Client: The target is a nuclear transport factor 2 family protein from Nocardia: MPGKLGRGPANPLANVTGMSEISDVADRLAIIETITKMFVYCDQKRWDDLLGVFTEKVDFDGGFGGAAAVRDAADIVGDWRTGLGDLDALQHQSGNHLIELRGDTAKVHADSIAVHVKNDAVHGKTRTFIGSYDLAVERGGDGWRVSKFHYLLKAIEGNADLT

The starting minibinder is: DEEEREVVEKAKRLLRRYLGFESKFRITIEIKDGKLIVTFTSDGGNVRLITFPFDEPIENEEDLKELVERFIEVLEKLFRVGF

Co-folded model of the target and the binder:
Amino acid sequence: MPGKLGRGPANPLANVTGMSEISDVADRLAIIETITKMFVYCDQKRWDDLLGVFTEKVDFDGGFGGAAAVRDAADIVGDWRTGLGDLDALQHQSGNHLIELRGDTAKVHADSIAVHVKNDAVHGKTRTFIGSYDLAVERGGDGWRVSKFHYLLKAIEGNADLT
Amino acid sequence: DEEEREVVEKAKRLLRRYLGFESKFRITIEIKDGKLIVTFTSDGGNVRLITFPFDEPIENEEDLKELVERFIEVLEKLFRVGF
């Protein structure tokens, strides 16, 4: 902070800007951690923790049907528990975060490569997903939650059926 | 042949519906090395590819129809999850 003529106090705009920049960095890190939790909790089959990552209602698009709809997060996580819960392993690796922070909301782009494993599958034990996410997050009482989940599938390699 | 084309057009219509394509796009369906490979390309050149292995012999048009119908069922299950 420059001292001086205009500073007995530090420059008020510089101080506000400096605090705002620190707050923005903290928010960006927290948003990335929220998105990381989403993938980690799914991989670990921590369905109750995964539910807590989302707002109660989510603008959802699974990326295969092309129609976004608002759904209860509990229903979405229920579908994931049913469809993924008996797989032998899940690994969602994500990154390439581009964050547009707007106060208490943010838009987030992320990319992912995911592998699903079923050891007894006859036609191959794995399927690999390549795709991207258009996400939104909003600030709540105890942190950020995902309010929009739009998956864009690019490819499935391997055994898409896992049978 | 006419039945093969009908099944392919049904598969294309279902894929357009579930993937949200509202404009024309090209769908390529190939069978190679025991795999059904479905690719579609938009006018913007975006490509999506899905590989679906099978081990049933494909000896006639009904076998091909059944394979494509099973592929569509797998896609519908995947669409619910989206994860």
């Amino acid at each position: 902070m420059p001292g001086k003529l205009g500073r007995g106090p530090a420059n008020p705009l510089a101080n506000v800007t400096g605090m705002s920049e620190i707050s923005d960095v903290a928010d960006r890190l927290a948003i990335i951690e929220t998105i990381t939790k989403m993938f980690v909790y799914c991989d670990q089959k921590r369905w109750d923790d995964l539910l807590g990552v989302f707002t109660e209602k989510v603008d959802f698009d699974g990326g295969f049907g092309g129609a976004a709809a608002v759904r209860d997060a509990a229903d979405i996580v229920g579908d994931w528990r049913t469809g993924l819960g008996d797989l032998d392993a899940l690994q969602h690796q994500s990154g390439n975060h581009l964050i547009e922070l707007r106060g208490d909301t943010a838009k987030v782009h992320a990319d992912s490569i995911a592998v699903h494993v079923k050891n007894d599958a006859v036609h191959g034990k794995t399927r690999t997903f390549i795709g991207s996410y258009d996400l939104a997050v909003e600030r709540g009482g105890d942190g950020w939650r995902v309010s929009k989940f739009h998956y864009l599938l690019k490819a499935i390699e391997g055994n898409a059926d896992l049978t | 042949d006419e039945e093969e084309r009908e099944v392919v057009e049904k598969a294309k219509r279902l894929l357009r519906r579930y993937l949200g394509f509202e404009s024309k796009f090209r769908i390529t369906i190939e069978i190679k090395d025991g795999k059904l490979i479905v690719t579609f390309t938009s006018d913007g050149g975006n490509v999506r590819l899905i590989t679906f292995p099978f081990d049933e012999p494909i000896e006639n048009e009904e076998d091909l129809k059944e394979l494509v119908e099973r592929f569509i069922e797998v896609l519908e299950k995947l669409f619910r999850v989206g994860f």

Consultant: Every structure and outcome here is a computed prediction, with nothing measured in a lab.

Client: The first mutant changes binder Pro53 to Gln in strand 3 and Leu78 to Asp in helix 3. The proline rests on target His123 and Asn159, the leucine on target Phe129. Is predicted binding unchanged?

Consultant: No, predicted binding goes down. Asp78 forms a salt bridge with target Arg127, but Gln53 finds no lasting partner and the binder shifts. The charge pair probably cannot repay the lost packing.

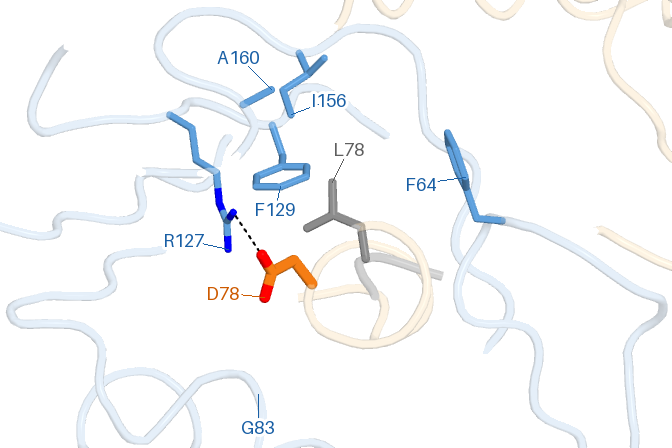
Leu78 to Asp, old side chain gray and new orange, with target residues including Arg127 and Phe129 in blue. Throughout, dashed lines are the polar contacts of just the one model drawn; the text follows the consensus of the predictions, so the two can differ.

Client: Take Leu19 to Ile, Ile50 to Pro and Pro53 to His. Loop residue Leu19 touches target Phe64, Ile50 target Ile156, and Pro53 target His123. True or false: these strengthen modelled binding.

Consultant: False; modelled binding weakens, and no reliable placement emerges. Proline lacks a backbone NH and may distort strand 3, which pairs with a target strand.

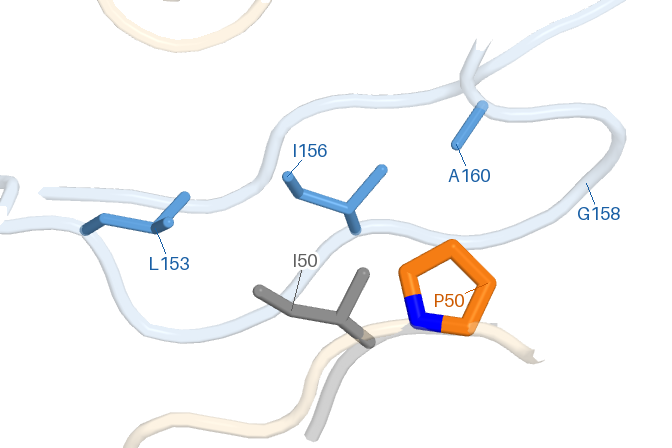
Ile50 to Pro, near target Leu153 and Ile156.

Client: In strand 3, Arg48 hydrogen-bonds to target Leu153's backbone and Phe52 leans on target Asp161. Is predicted binding preserved with Arg48 to Gln and Phe52 to Ile?

Consultant: No, it is predicted to fall. Gln48 keeps that bond and adds another to target Lys154, but Ile52 only grazes Asp161, so its shorter reach is the likelier problem.

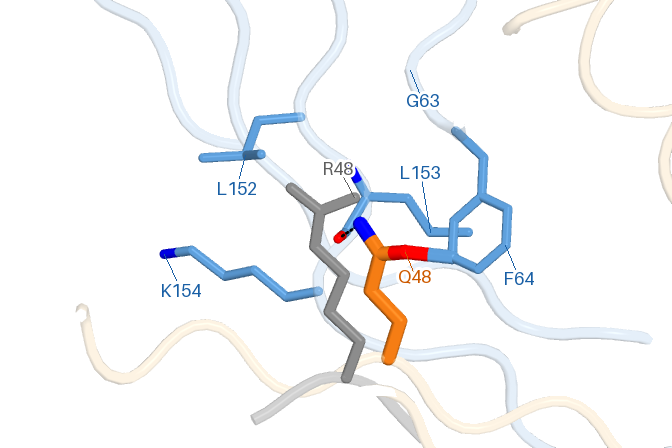
Arg48 to Gln, near target Phe64, Leu153 and Lys154.

Client: Thr51 pairs backbones with target Ile156. At the binder's C-terminal end, Val81 lies against target Trp80 and Leu84, and Phe83 occupies a largely aromatic pocket. Do Thr51 to Arg, Val81 to Glu and Phe83 to Pro cost any predicted binding?

Consultant: Yes, the predicted loss is large, with no dependable docking. Adding charge at a greasy contact and removing the ring could both hurt, but the replacements cannot be separated.

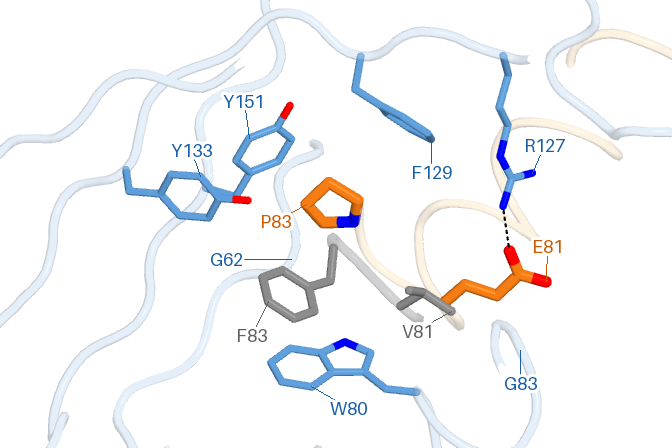
Phe83 to Pro and Val81 to Glu, near target Trp80, Phe129 and Tyr133.

Client: At that same strand pairing and pocket, do Thr51 to Arg and Phe83 to Gln make the modelled binder stickier?

Consultant: No, it is predicted to be less sticky. Gln83 hydrogen-bonds to target His116 and, through its backbone, to target His92 and Tyr133. Arg51 hardly reaches target Ile156, suggesting weakened strand pairing.

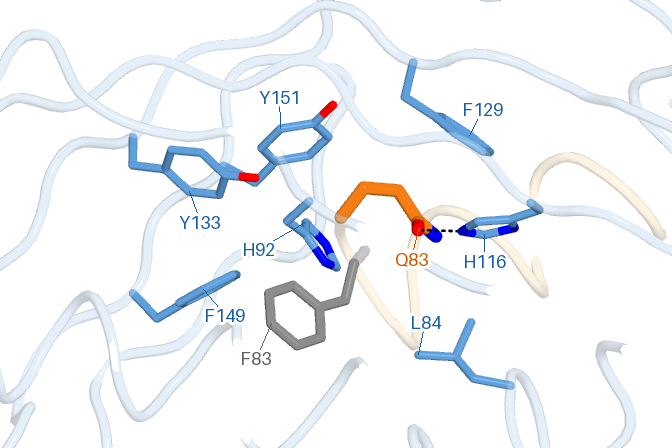
Phe83 to Gln, among target His92, His116 and Tyr133.

Client: Leu19 touches target Phe64, helix 3's Leu75 just brushes it, and Pro53 meets target His123 and Asn159. Do Leu19 to Ser, Pro53 to Ile and Leu75 to Phe leave computed binding unchanged?

Consultant: No, computed binding drops sharply. Without a trustworthy bound arrangement, the contacts cannot explain why.

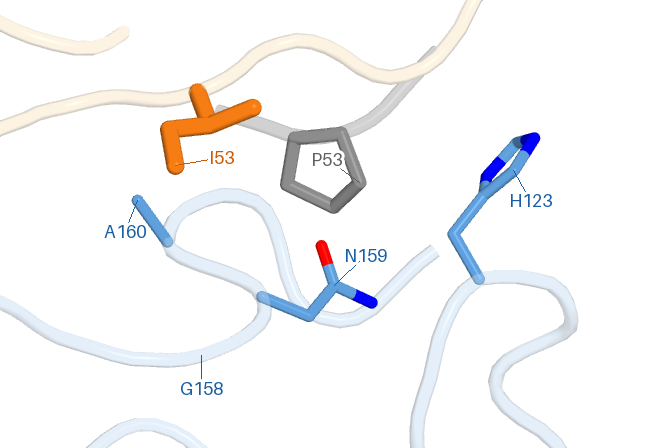
Pro53 to Ile, overlaid on the earlier design's pose, near target His123 and Asn159.

Client: Loop residue Asp55 hydrogen-bonds to target His123, and helix 3's Arg70 forms a salt bridge with target Asp161. True or false: Asp55 to Glu with Arg70 to Val strengthens predicted binding.

Consultant: False; predicted binding weakens. Glu55 touches His123 without the hydrogen bond, and Val70 makes no lasting contact. Either missing polar link could be responsible.

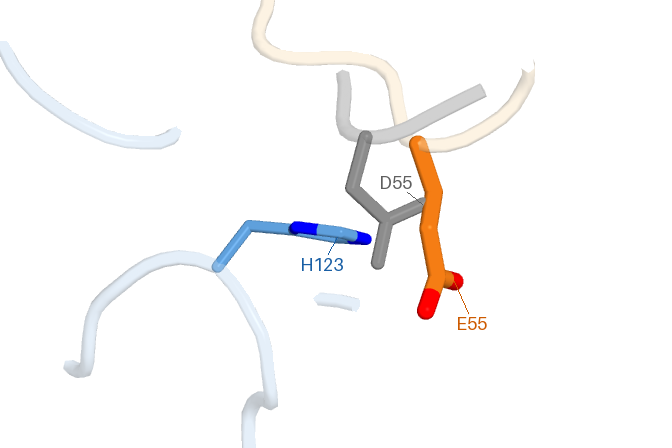
Asp55 to Glu, beside target His123.

Client: Helix 2's Glu22 has no regular target partner, Phe52 meets target Asp161, and Phe83 fills the pocket. Is predicted binding preserved with Glu22 to Val, Phe52 to Met and Phe83 to Gln?

Consultant: Preserved and improved, in the prediction, so this replaces the starting design as the running best. Val22 reaches target Phe64, Met52 stays against Asp161, and Gln83 again bonds to target His92, His116 and Tyr133. Binder Thr51 adds a backbone bond to target Ala160. No replacement earns sole credit, but the pocket's polar groups seem to suit glutamine, casting suspicion on Arg51 earlier.

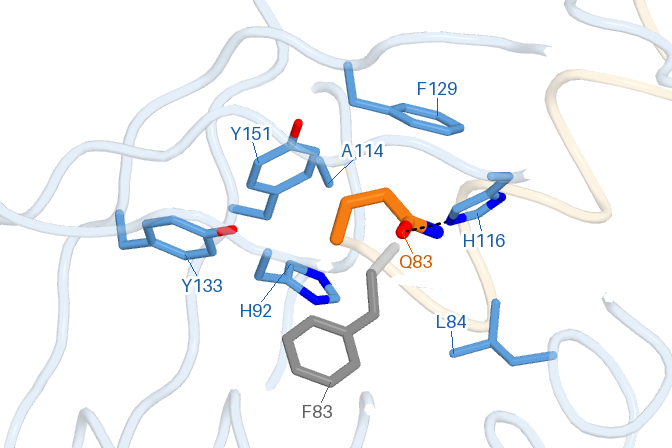
Phe83 to Gln, among target His92, His116, Tyr133 and Tyr151.

Client: In helix 3, Val74 touches target Ala160 and Asp161, and Phe79 target Gly63 and Phe64. Do Val74 to Phe and Phe79 to Tyr cost any modelled binding?

Consultant: No cost; modelled binding roughly holds, and the running best stays. Phe74 adds target Ile156 and Tyr79 moves to target Ala67, while binder Val81 leaves target Leu84. Gains and losses may cancel.

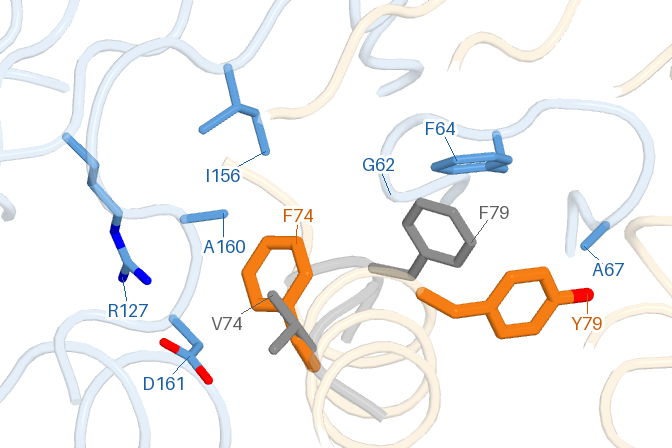
Val74 to Phe and Phe79 to Tyr, near target Ala67, Ile156 and Ala160.

Client: Leu78 rests on target Phe129, and Phe79 on target Gly63 and Phe64. Do Leu78 to Val and Phe79 to Arg make the modelled binder stickier?

Consultant: Yes, stickier by prediction, and both join the running best. Val78 settles against Phe64, Arg79 only skims the target, and Gln83 gains packing against target His116. Less hydrophobic bulk here may let the helix end seat better.

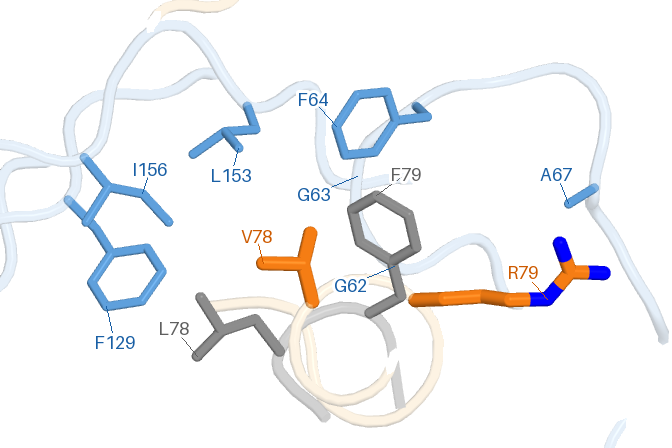
Leu78 to Val and Phe79 to Arg, near target Phe64, Ala67 and Phe129.

Client: Arg48 now touches target Phe64 and Leu152, while Thr51 pairs with target Ile156 and Ala160. Do Arg48 to Ser and Thr51 to Arg leave predicted binding unchanged?

Consultant: No, predicted binding falls steeply, with no credible placement. Arg51 again accompanies a loss, perhaps because threonine's branched side chain better supports the extended backbone needed for pairing.

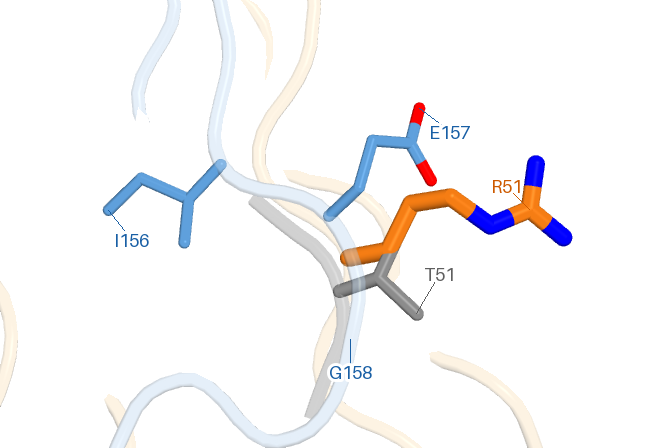
Thr51 to Arg, beside target Ile156, Glu157 and Gly158.

Client: Arg48 has those same partners, Asp55 touches target His123, and helix 3's Arg80 contacts target Arg71 and Asp79. True or false: Arg48 to Tyr, Asp55 to Gln and Arg80 to Tyr strengthen computed binding.

Consultant: False; computed binding is much weaker. Tyr48 lies on target Leu153 and Lys154, and Gln55 keeps His123. Tyr80's backbone bonds to target Trp80, which binder Val81 releases, so a disturbed helix end is a plausible cause.

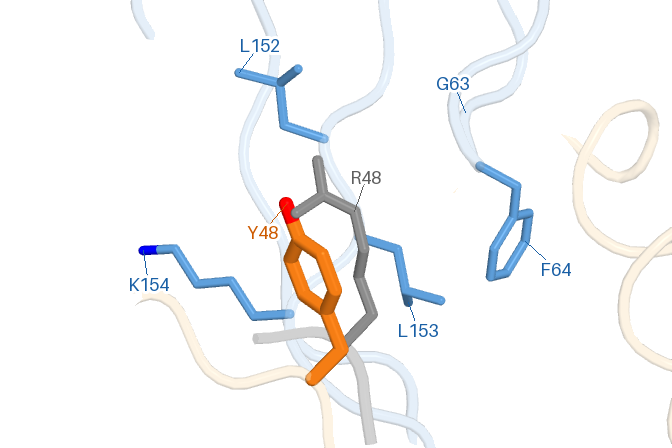
Arg48 to Tyr, near target Leu153 and Lys154.

Client: Pro53 sits on target His123 and Asn159, and Val81 on target Asp79, Trp80 and Leu84. Is predicted binding preserved with Pro53 to Ser and Val81 to Asn?

Consultant: No, it is predicted to drop. Ser53 scarcely meets the target, Asn81 loses Leu84, and binder Gln83 loses its bonds to target His116 and Tyr133. Both replaced sites may prefer nonpolar side chains.

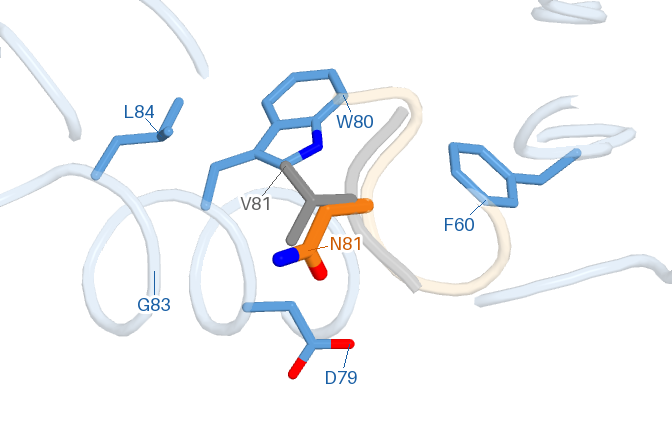
Val81 to Asn, near target Asp79, Trp80 and Leu84.

Client: With Pro53 on target His123 and Asn159, and Arg80's backbone bonded to target Arg71, do Pro53 to Ser and Arg80 to Lys cost any modelled binding?

Consultant: Yes, modelled binding declines. Ser53 keeps both partners this time, and Lys80 trades the Arg71 bond for a salt bridge with target Asp79. Binder Phe25 leaves target Phe64. The contacts give no clear explanation, though proline's rigidity may matter.

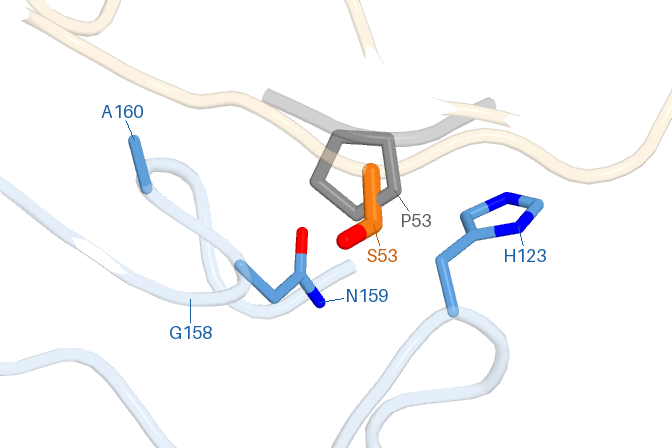
Pro53 to Ser, near target His123 and Asn159.

Client: Arg48 lies against target Phe64 and Leu152, and Asp55 against target His123. Do Arg48 to Ser and Asp55 to Ser make the modelled binder stickier?

Consultant: Yes, it is predicted to be stickier and becomes the running best. Ser48 nestles against target Leu153 and hydrogen-bonds to its backbone, while Ser55 only brushes His123. A small polar residue may suit this strand edge, which further implicates Arg51 in the earlier Ser48 mutant.

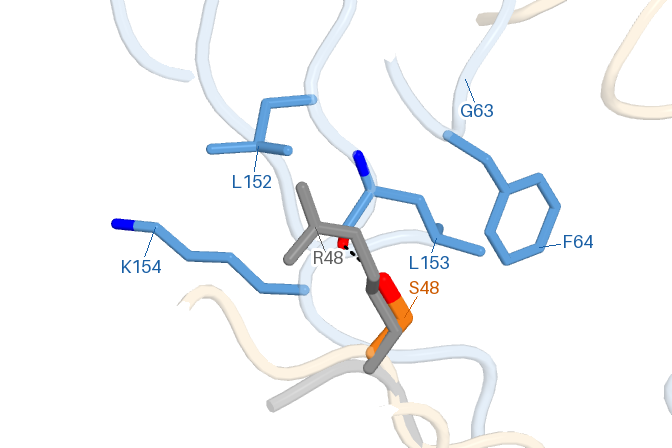
Arg48 to Ser, near target Leu152, Leu153 and Lys154.

Client: Which design is best overall?

Consultant: That one, predicted to bind far better than the start. It carries Val22, Ser48, Met52, Ser55, Val78, Arg79 and Gln83: DEEEREVVEKAKRLLRRYLGFVSKFRITIEIKDGKLIVTFTSDGGNVSLITMPFSEPIENEEDLKELVERFIEVLEKVRRVGQ

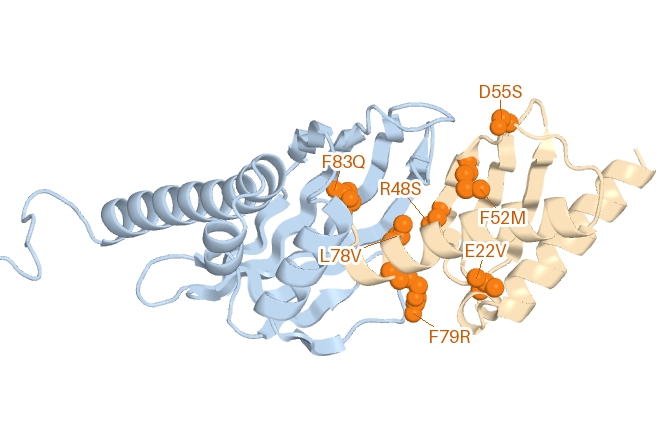
The final complex, target pale blue and binder pale orange, with side chains that differ from the start as orange spheres.

Client: What does this target want from a binder?

Consultant: The predictions favor a strand whose Leu49 and Thr51 pair backbones with target Lys154, Ile156 and Ala160, supported by small polar Ser48, hydrophobic Ile50, long Met52 and rigid Pro53. They favor surrounding target Phe64 with nonpolar binder residues, including Phe21, Phe25, Leu75 and Val78, and keeping positive Arg70 opposite target Asp161. At the binder's end, they favor Arg80, compact nonpolar Val81 against target Trp80 and Leu84, and Gln83 hydrogen-bonding in the pocket.

They disfavor proline at binder position 50, arginine at 51, polar residues at 81 and replacing Pro53. Every mutant combines replacements, so each single-position preference remains an inference.